Single edits to a nanobody modelled against the Rho-binding antiterminator

Target, the Rho-binding antiterminator: MPNVSPATASYSVQGMLREYLGSGQLTEVIYRDSAGQVCQVHDVIRDLCSRAGQDFLLLGRGTLLPFDHVITINGRLLTDSAG

Starting nanobody (VHH): EVQLLESGGGLVQPGGSLRLSCAASGRISRFLLLAWFRQAPGKERELVSEIFVNGIIRYADSVKGRFTISRDNSKNTLYLQMNSLKPEDTAVYYCNAATVTRGGSNQYWGQGTLVTVSS

The site on the target combines strand residues, including Ile30, Arg32, the stretch from Gly36 to Gln40, and Ile71, with loop residues at the N-terminus and around Leu77 and Thr79. The nanobody meets it with all three CDRs and part of its framework. All structures and binding effects described here are calculated, and none is measured.

Residues are numbered sequentially along each chain, without an antibody numbering scheme. Each mutant carries one nanobody edit and is built on, and compared with, the incumbent, the best design up to that point. The starting nanobody is the first incumbent.

1. Glu50His, in CDR2, is predicted to impair binding severely. Glu50 forms a salt bridge with target Arg32 and lies against target Met1. With histidine, the calculation finds no reliable placement for the nanobody, so no new contacts can be described. A mostly uncharged imidazole cannot replace a carboxylate opposite arginine, which suggests that the charge pair helps anchor the complex. Glu50 is kept.

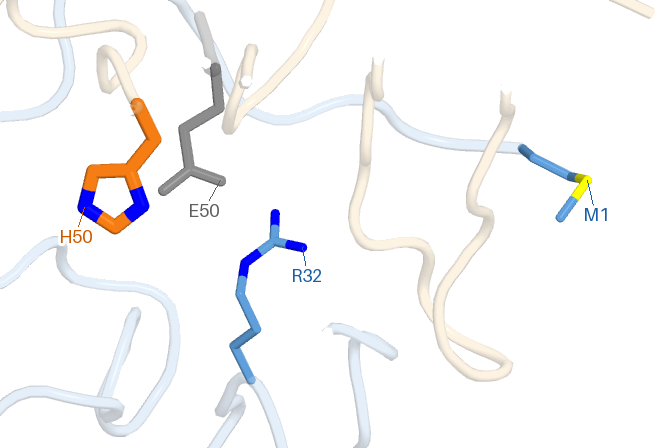
Glu50His beside target Met1 and Arg32, with the old side chain in gray, the new one in orange and target residues in blue. These views use one predicted model apiece and draw its polar contacts as dashes; the text follows the consensus of the predictions, so the two can differ.

2. Phe52Thr, also in CDR2, is strongly disfavored by the calculation. The phenyl ring rests against target Ile71 and Thr79, whereas the threonine mutant has no dependable binding geometry. A short, partly polar side chain probably cannot cover the nonpolar surface that the ring spans. The incumbent is unchanged.

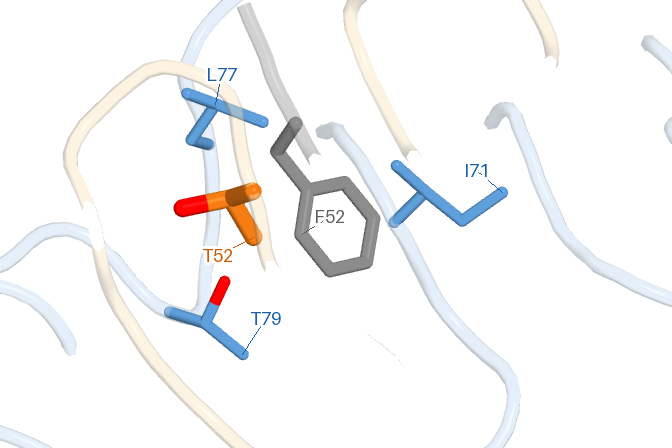
Phe52Thr with target Ile71, Leu77 and Thr79.

3. Ile56Gly, in CDR2, gives a large predicted gain. Ile56 sits against target Thr79, while glycine only grazes target Thr79, Asp80 and Ser81. Nearby, nanobody Asn54 acquires a hydrogen bond to the backbone of target Thr79. Removing the side chain plausibly lets CDR2 settle closer to this target loop, helped by the wider range of backbone angles open to glycine. The mutant becomes the incumbent.

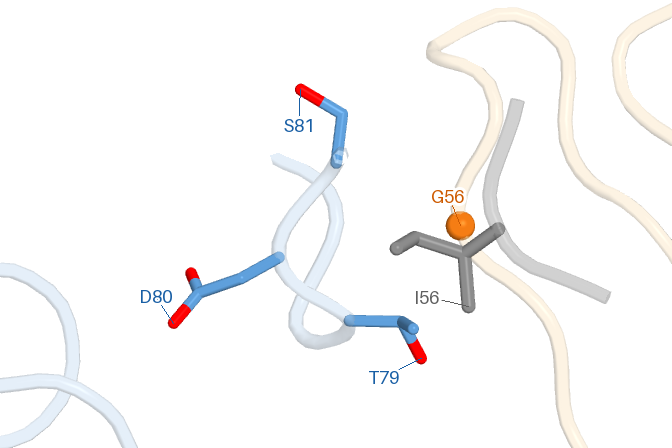
Ile56Gly with target Thr79, Asp80 and Ser81.

4. Gly56Tyr, at the same position, is predicted to be deleterious. Tyrosine restores a side-chain contact with target Thr79, but nanobody Phe52 loses its own contact with that residue. Isoleucine and tyrosine both touch Thr79 and both fare worse than glycine, so bulk here seems to interfere with the fit of neighboring residues. Gly56 stays.

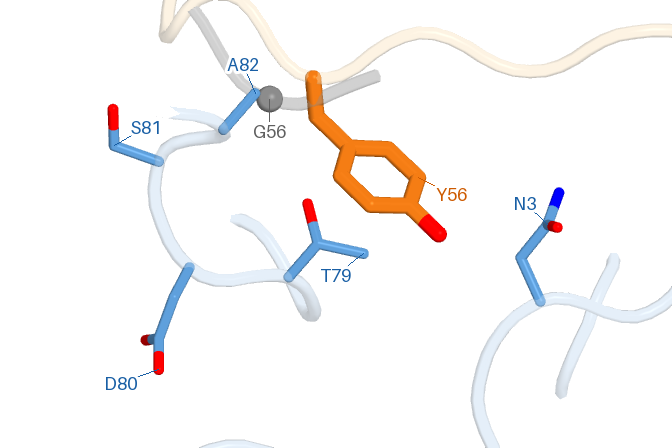
Gly56Tyr with target Asn3 and the Thr79 to Ala82 segment.

5. Ser105Val, in CDR3, is predicted to improve binding. Serine donates a hydrogen bond to the backbone of target Val38; valine gives this up and nestles against target Ile30, Val38 and Gln40. Contact with target Ile30 also passes from nanobody Val100 to Leu32, and the backbone of nanobody Gly104 loses its hydrogen bond to target Gln40. Covering the aliphatic patch on these strands appears to be worth more than the polar bonds surrendered. Val105 joins Gly56 in the incumbent.

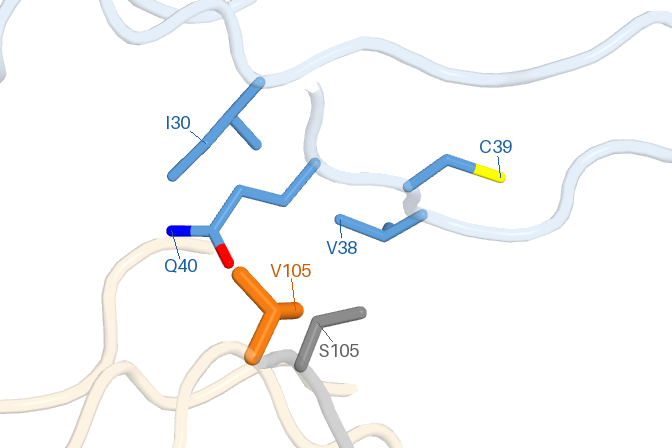
Ser105Val with target Ile30, Val38, Cys39 and Gln40.

6. Ile57Thr, in CDR2, is predicted to be neutral. Ile57 only brushes target Thr79, and threonine makes no persistent contact with the target. Nanobody Val105 also loses contact with target Gln40, at no evident cost. Position 57 seems too peripheral for the added polarity to matter, and the edit is not retained.

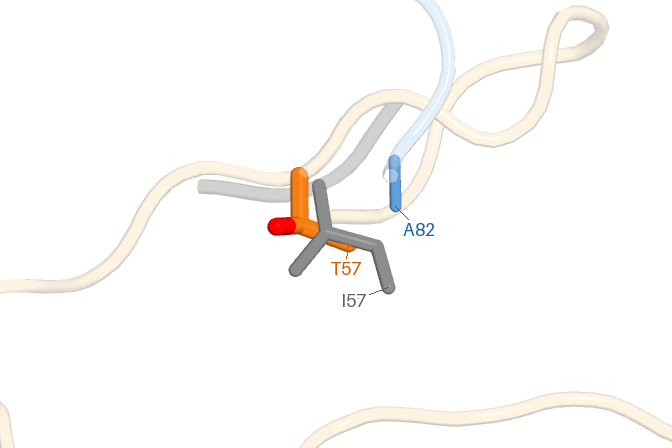
Ile57Thr with target Ala82.

7. With Val53Ala, in CDR2, predicted affinity is essentially unchanged. Both side chains make only glancing contact with target Leu77, and nothing else shifts at the interface. The methyl groups removed apparently bury little target surface. The incumbent keeps Val53.

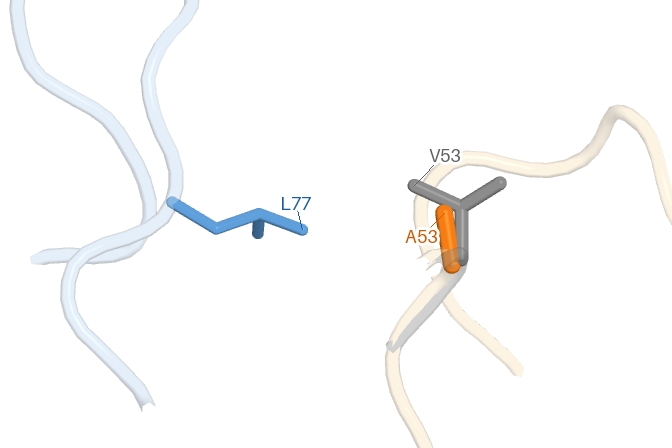
Val53Ala with target Leu77.

8. Leu33Met, in CDR1, results in a predicted loss. In the incumbent, Leu33 lies against both target Arg32 and Ile71, while methionine keeps only the Arg32 contact. Both residues are hydrophobic and similar in size, so shape is the likely difference: branched leucine may fill this space better than a linear, more flexible chain. Leu33 remains.

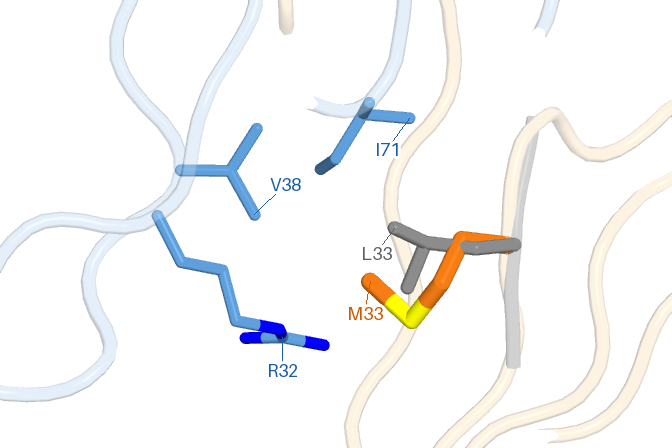
Leu33Met with target Arg32, Val38 and Ile71.

9. Arg58Leu, in CDR2, is neither favored nor disfavored by the calculation. Arg58 hydrogen-bonds to target Thr79 and to the backbone of target Asp68. Leucine replaces these bonds with a nonpolar contact to Thr79, and nanobody Val105 loses touch with target Ile30. The arginine's bonds may yield little net benefit, since their partners could otherwise bond to water. The edit is not carried forward.

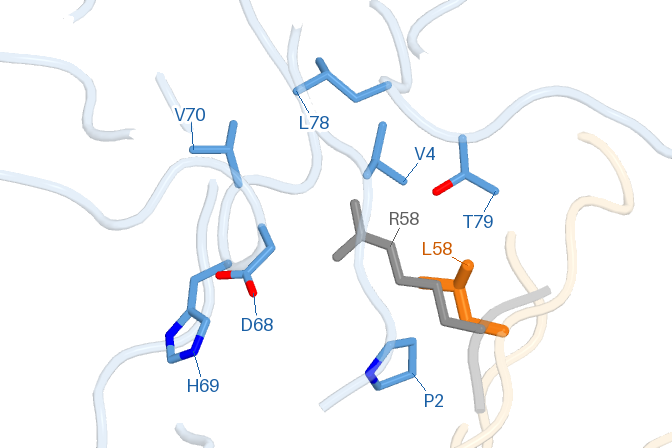
Arg58Leu with surrounding target residues, including Pro2, Asp68 and Thr79.

10. Ile57Val leaves predicted binding about where it was. Valine, like isoleucine, skims target Thr79, and in CDR3 nanobody Val100 regains contact with target Ile30. Together with the threonine mutant, this suggests that position 57 contributes little, at least among these β-branched residues. The incumbent stands.

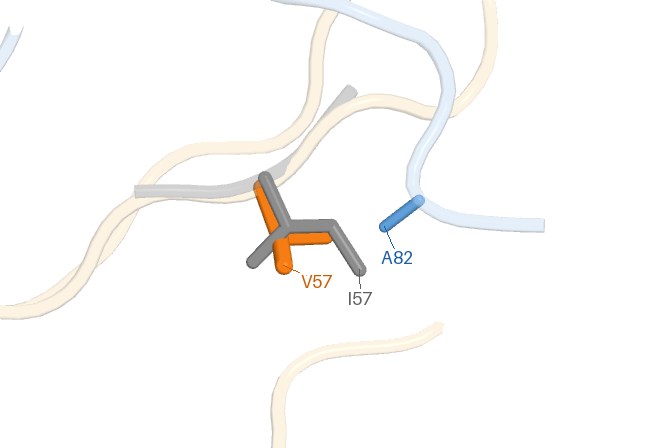
Ile57Val with target Ala82.

11. Arg58Trp is predicted to have no appreciable effect. In place of the arginine's bonds to target Asp68 and Thr79, tryptophan lies against target Met1 and hydrogen-bonds to its backbone. Nanobody Glu50 also bonds to that backbone and Phe52 reaches target Pro2, while Leu33 loses target Ile71. Three dissimilar side chains thus perform alike at position 58, probably because each finds different partners of comparable value. Arg58 is kept.

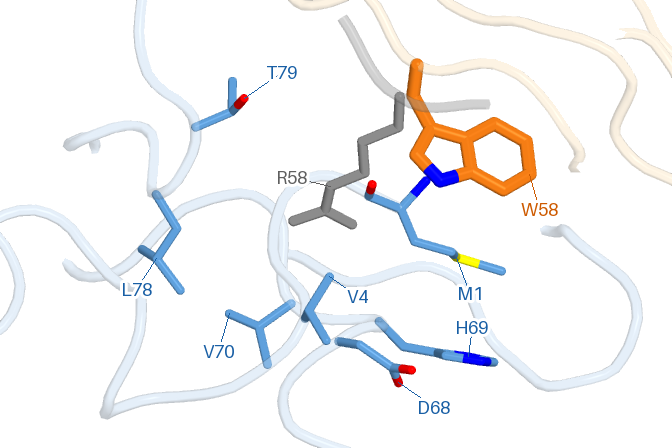
Arg58Trp with surrounding target residues, including Met1, Asp68 and Thr79.

12. For Asn54Val, in CDR2, predicted affinity is much lower. Asn54 touches target Leu77 and Ser81 and hydrogen-bonds to the backbone of target Thr79; valine retains only the Leu77 contact. The disturbance spreads, as nanobody Leu32 loses target Ile30 and Ile71, and Val105 exchanges target Ile30 for Cys39, with Val100 taking over at Ile30. The asparagine's hydrogen bond may therefore help position the whole nanobody. The edit is discarded.

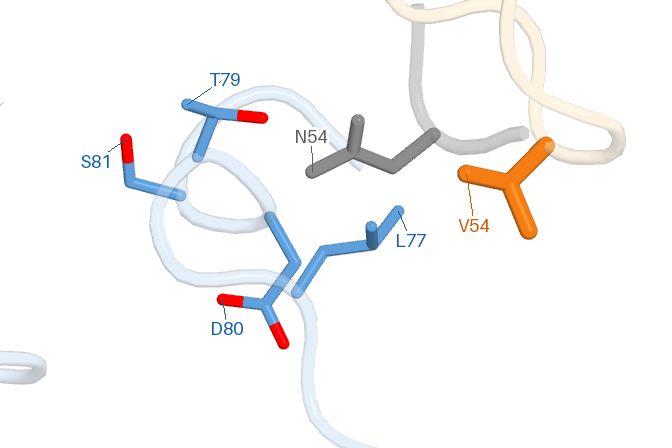
Asn54Val with target Leu77, Thr79, Asp80 and Ser81.

13. Asn54Ile is predicted to be highly deleterious. Isoleucine contacts only target Leu77, giving up target Ser81 and the Thr79 backbone bond, and nanobody Leu32, Val100 and Val105 rearrange just as they do with valine. Extra hydrophobic surface thus does not compensate. Both replacements lack the amide and both are β-branched, so lost hydrogen bonding and a strained loop are each plausible causes. Asn54 stays.

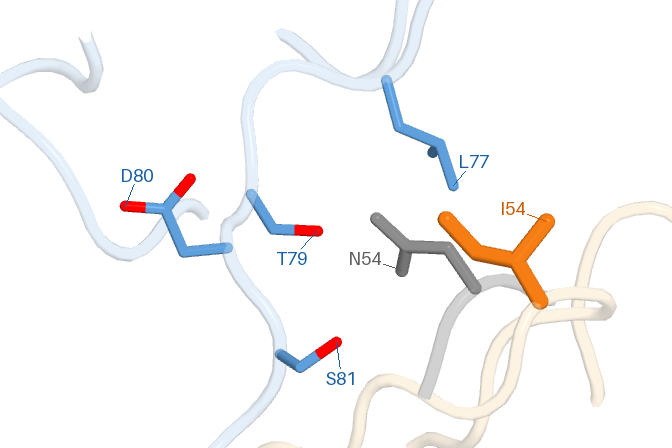
Asn54Ile with target Leu77, Thr79, Asp80 and Ser81.

14. Ala98Trp, in CDR3, produces a large predicted loss. The methyl group of Ala98 sits directly against target Val38, and with tryptophan the complex can no longer be modelled with confidence. The likeliest explanation is that an indole is too big for the space between CDR3 and the target strand. The incumbent retains alanine.

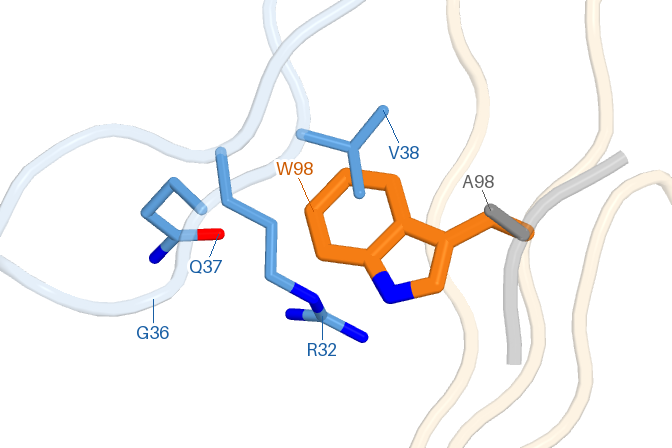
Ala98Trp with target Arg32, Gly36, Gln37 and Val38.

15. Tyr59Ser, in CDR2, makes little difference to predicted affinity. The tyrosine is only marginally in contact with target Pro2, and serine has no stable target partner. That a whole aromatic ring can go without penalty suggests it lies outside the working interface. The edit is not adopted.

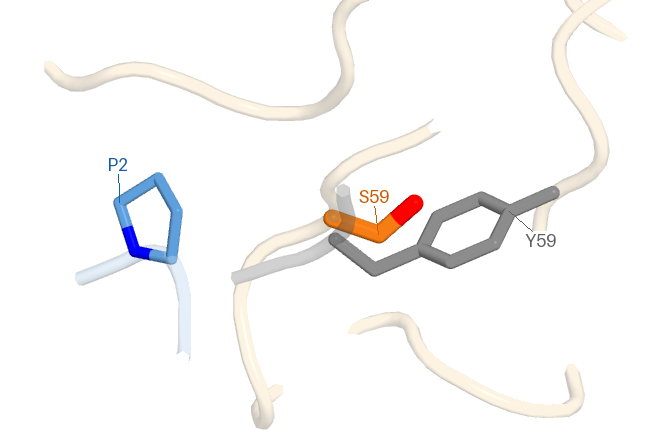
Tyr59Ser with target Pro2.

16. Gln107Asn, in CDR3, is predicted to be beneficial. Both amides lie against target Gln37 and Val38 and hydrogen-bond to the Val38 backbone, but asparagine drops the glutamine's additional bond to Gln37. Nanobody Trp109 gains contact with target Gln37, while Leu33 loses target Ile71 and Val105 loses target Gln40. The contacts alone do not clearly explain the gain, although the shorter side chain may hold the backbone bond with less flexibility and leave room for Trp109. This mutant becomes the incumbent.

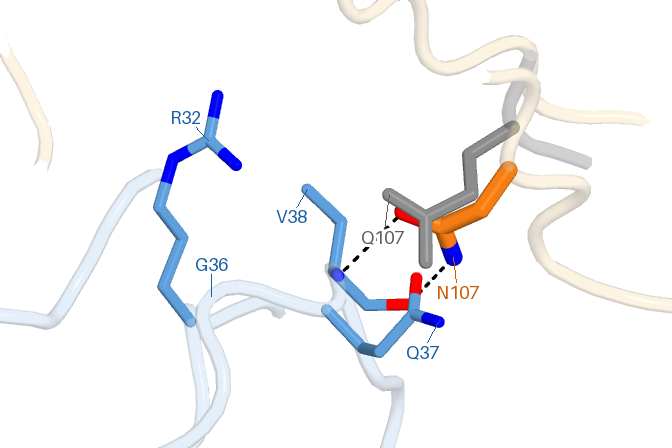
Gln107Asn with target Arg32, Gly36, Gln37 and Val38.

The best design overall is Ile56Gly + Ser105Val + Gln107Asn. It is strongly favored over the starting nanobody by the calculation, and its interface is modelled with confidence.

Final nanobody: EVQLLESGGGLVQPGGSLRLSCAASGRISRFLLLAWFRQAPGKERELVSEIFVNGGIRYADSVKGRFTISRDNSKNTLYLQMNSLKPEDTAVYYCNAATVTRGGVNNYWGQGTLVTVSS

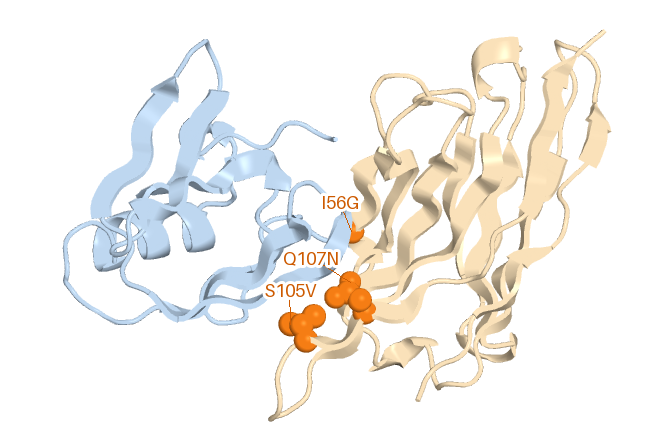
The whole final complex, with the target in pale blue, the nanobody in pale orange and the side chains that differ from the start as orange spheres.

Against this target, the predictions favor an acidic residue at nanobody position 50 to pair with target Arg32, and a large nonpolar ring at 52 to cover target Ile71, Leu77 and Thr79. Leucine is preferred to methionine at 33, beside target Arg32. Facing the target loop from Thr79 to Ser81, they favor asparagine at 54 for its backbone hydrogen bond and glycine at 56, apparently to allow a close approach.

Along the target strands, the predictions favor compact side chains: alanine at 98 against Val38, valine at 105 over Ile30 and Val38, and asparagine at 107 bonded to the Val38 backbone. Nanobody Leu32 and Asn96, with framework Phe37, Arg45, Leu47 and Trp109, complete the modelled interface, but no mutant tests them directly. Positions 53, 57, 58 and 59 tolerate the replacements tried without gaining from them.

The changes to avoid, by the same calculations, are removing the charge at 50, shrinking the ring at 52, placing a branched hydrophobic residue at 54, and adding bulk at 56 or 98. A hydrogen bond or contact is not valuable merely because it is present: each retained edit gives one up, and predicted affinity still rises.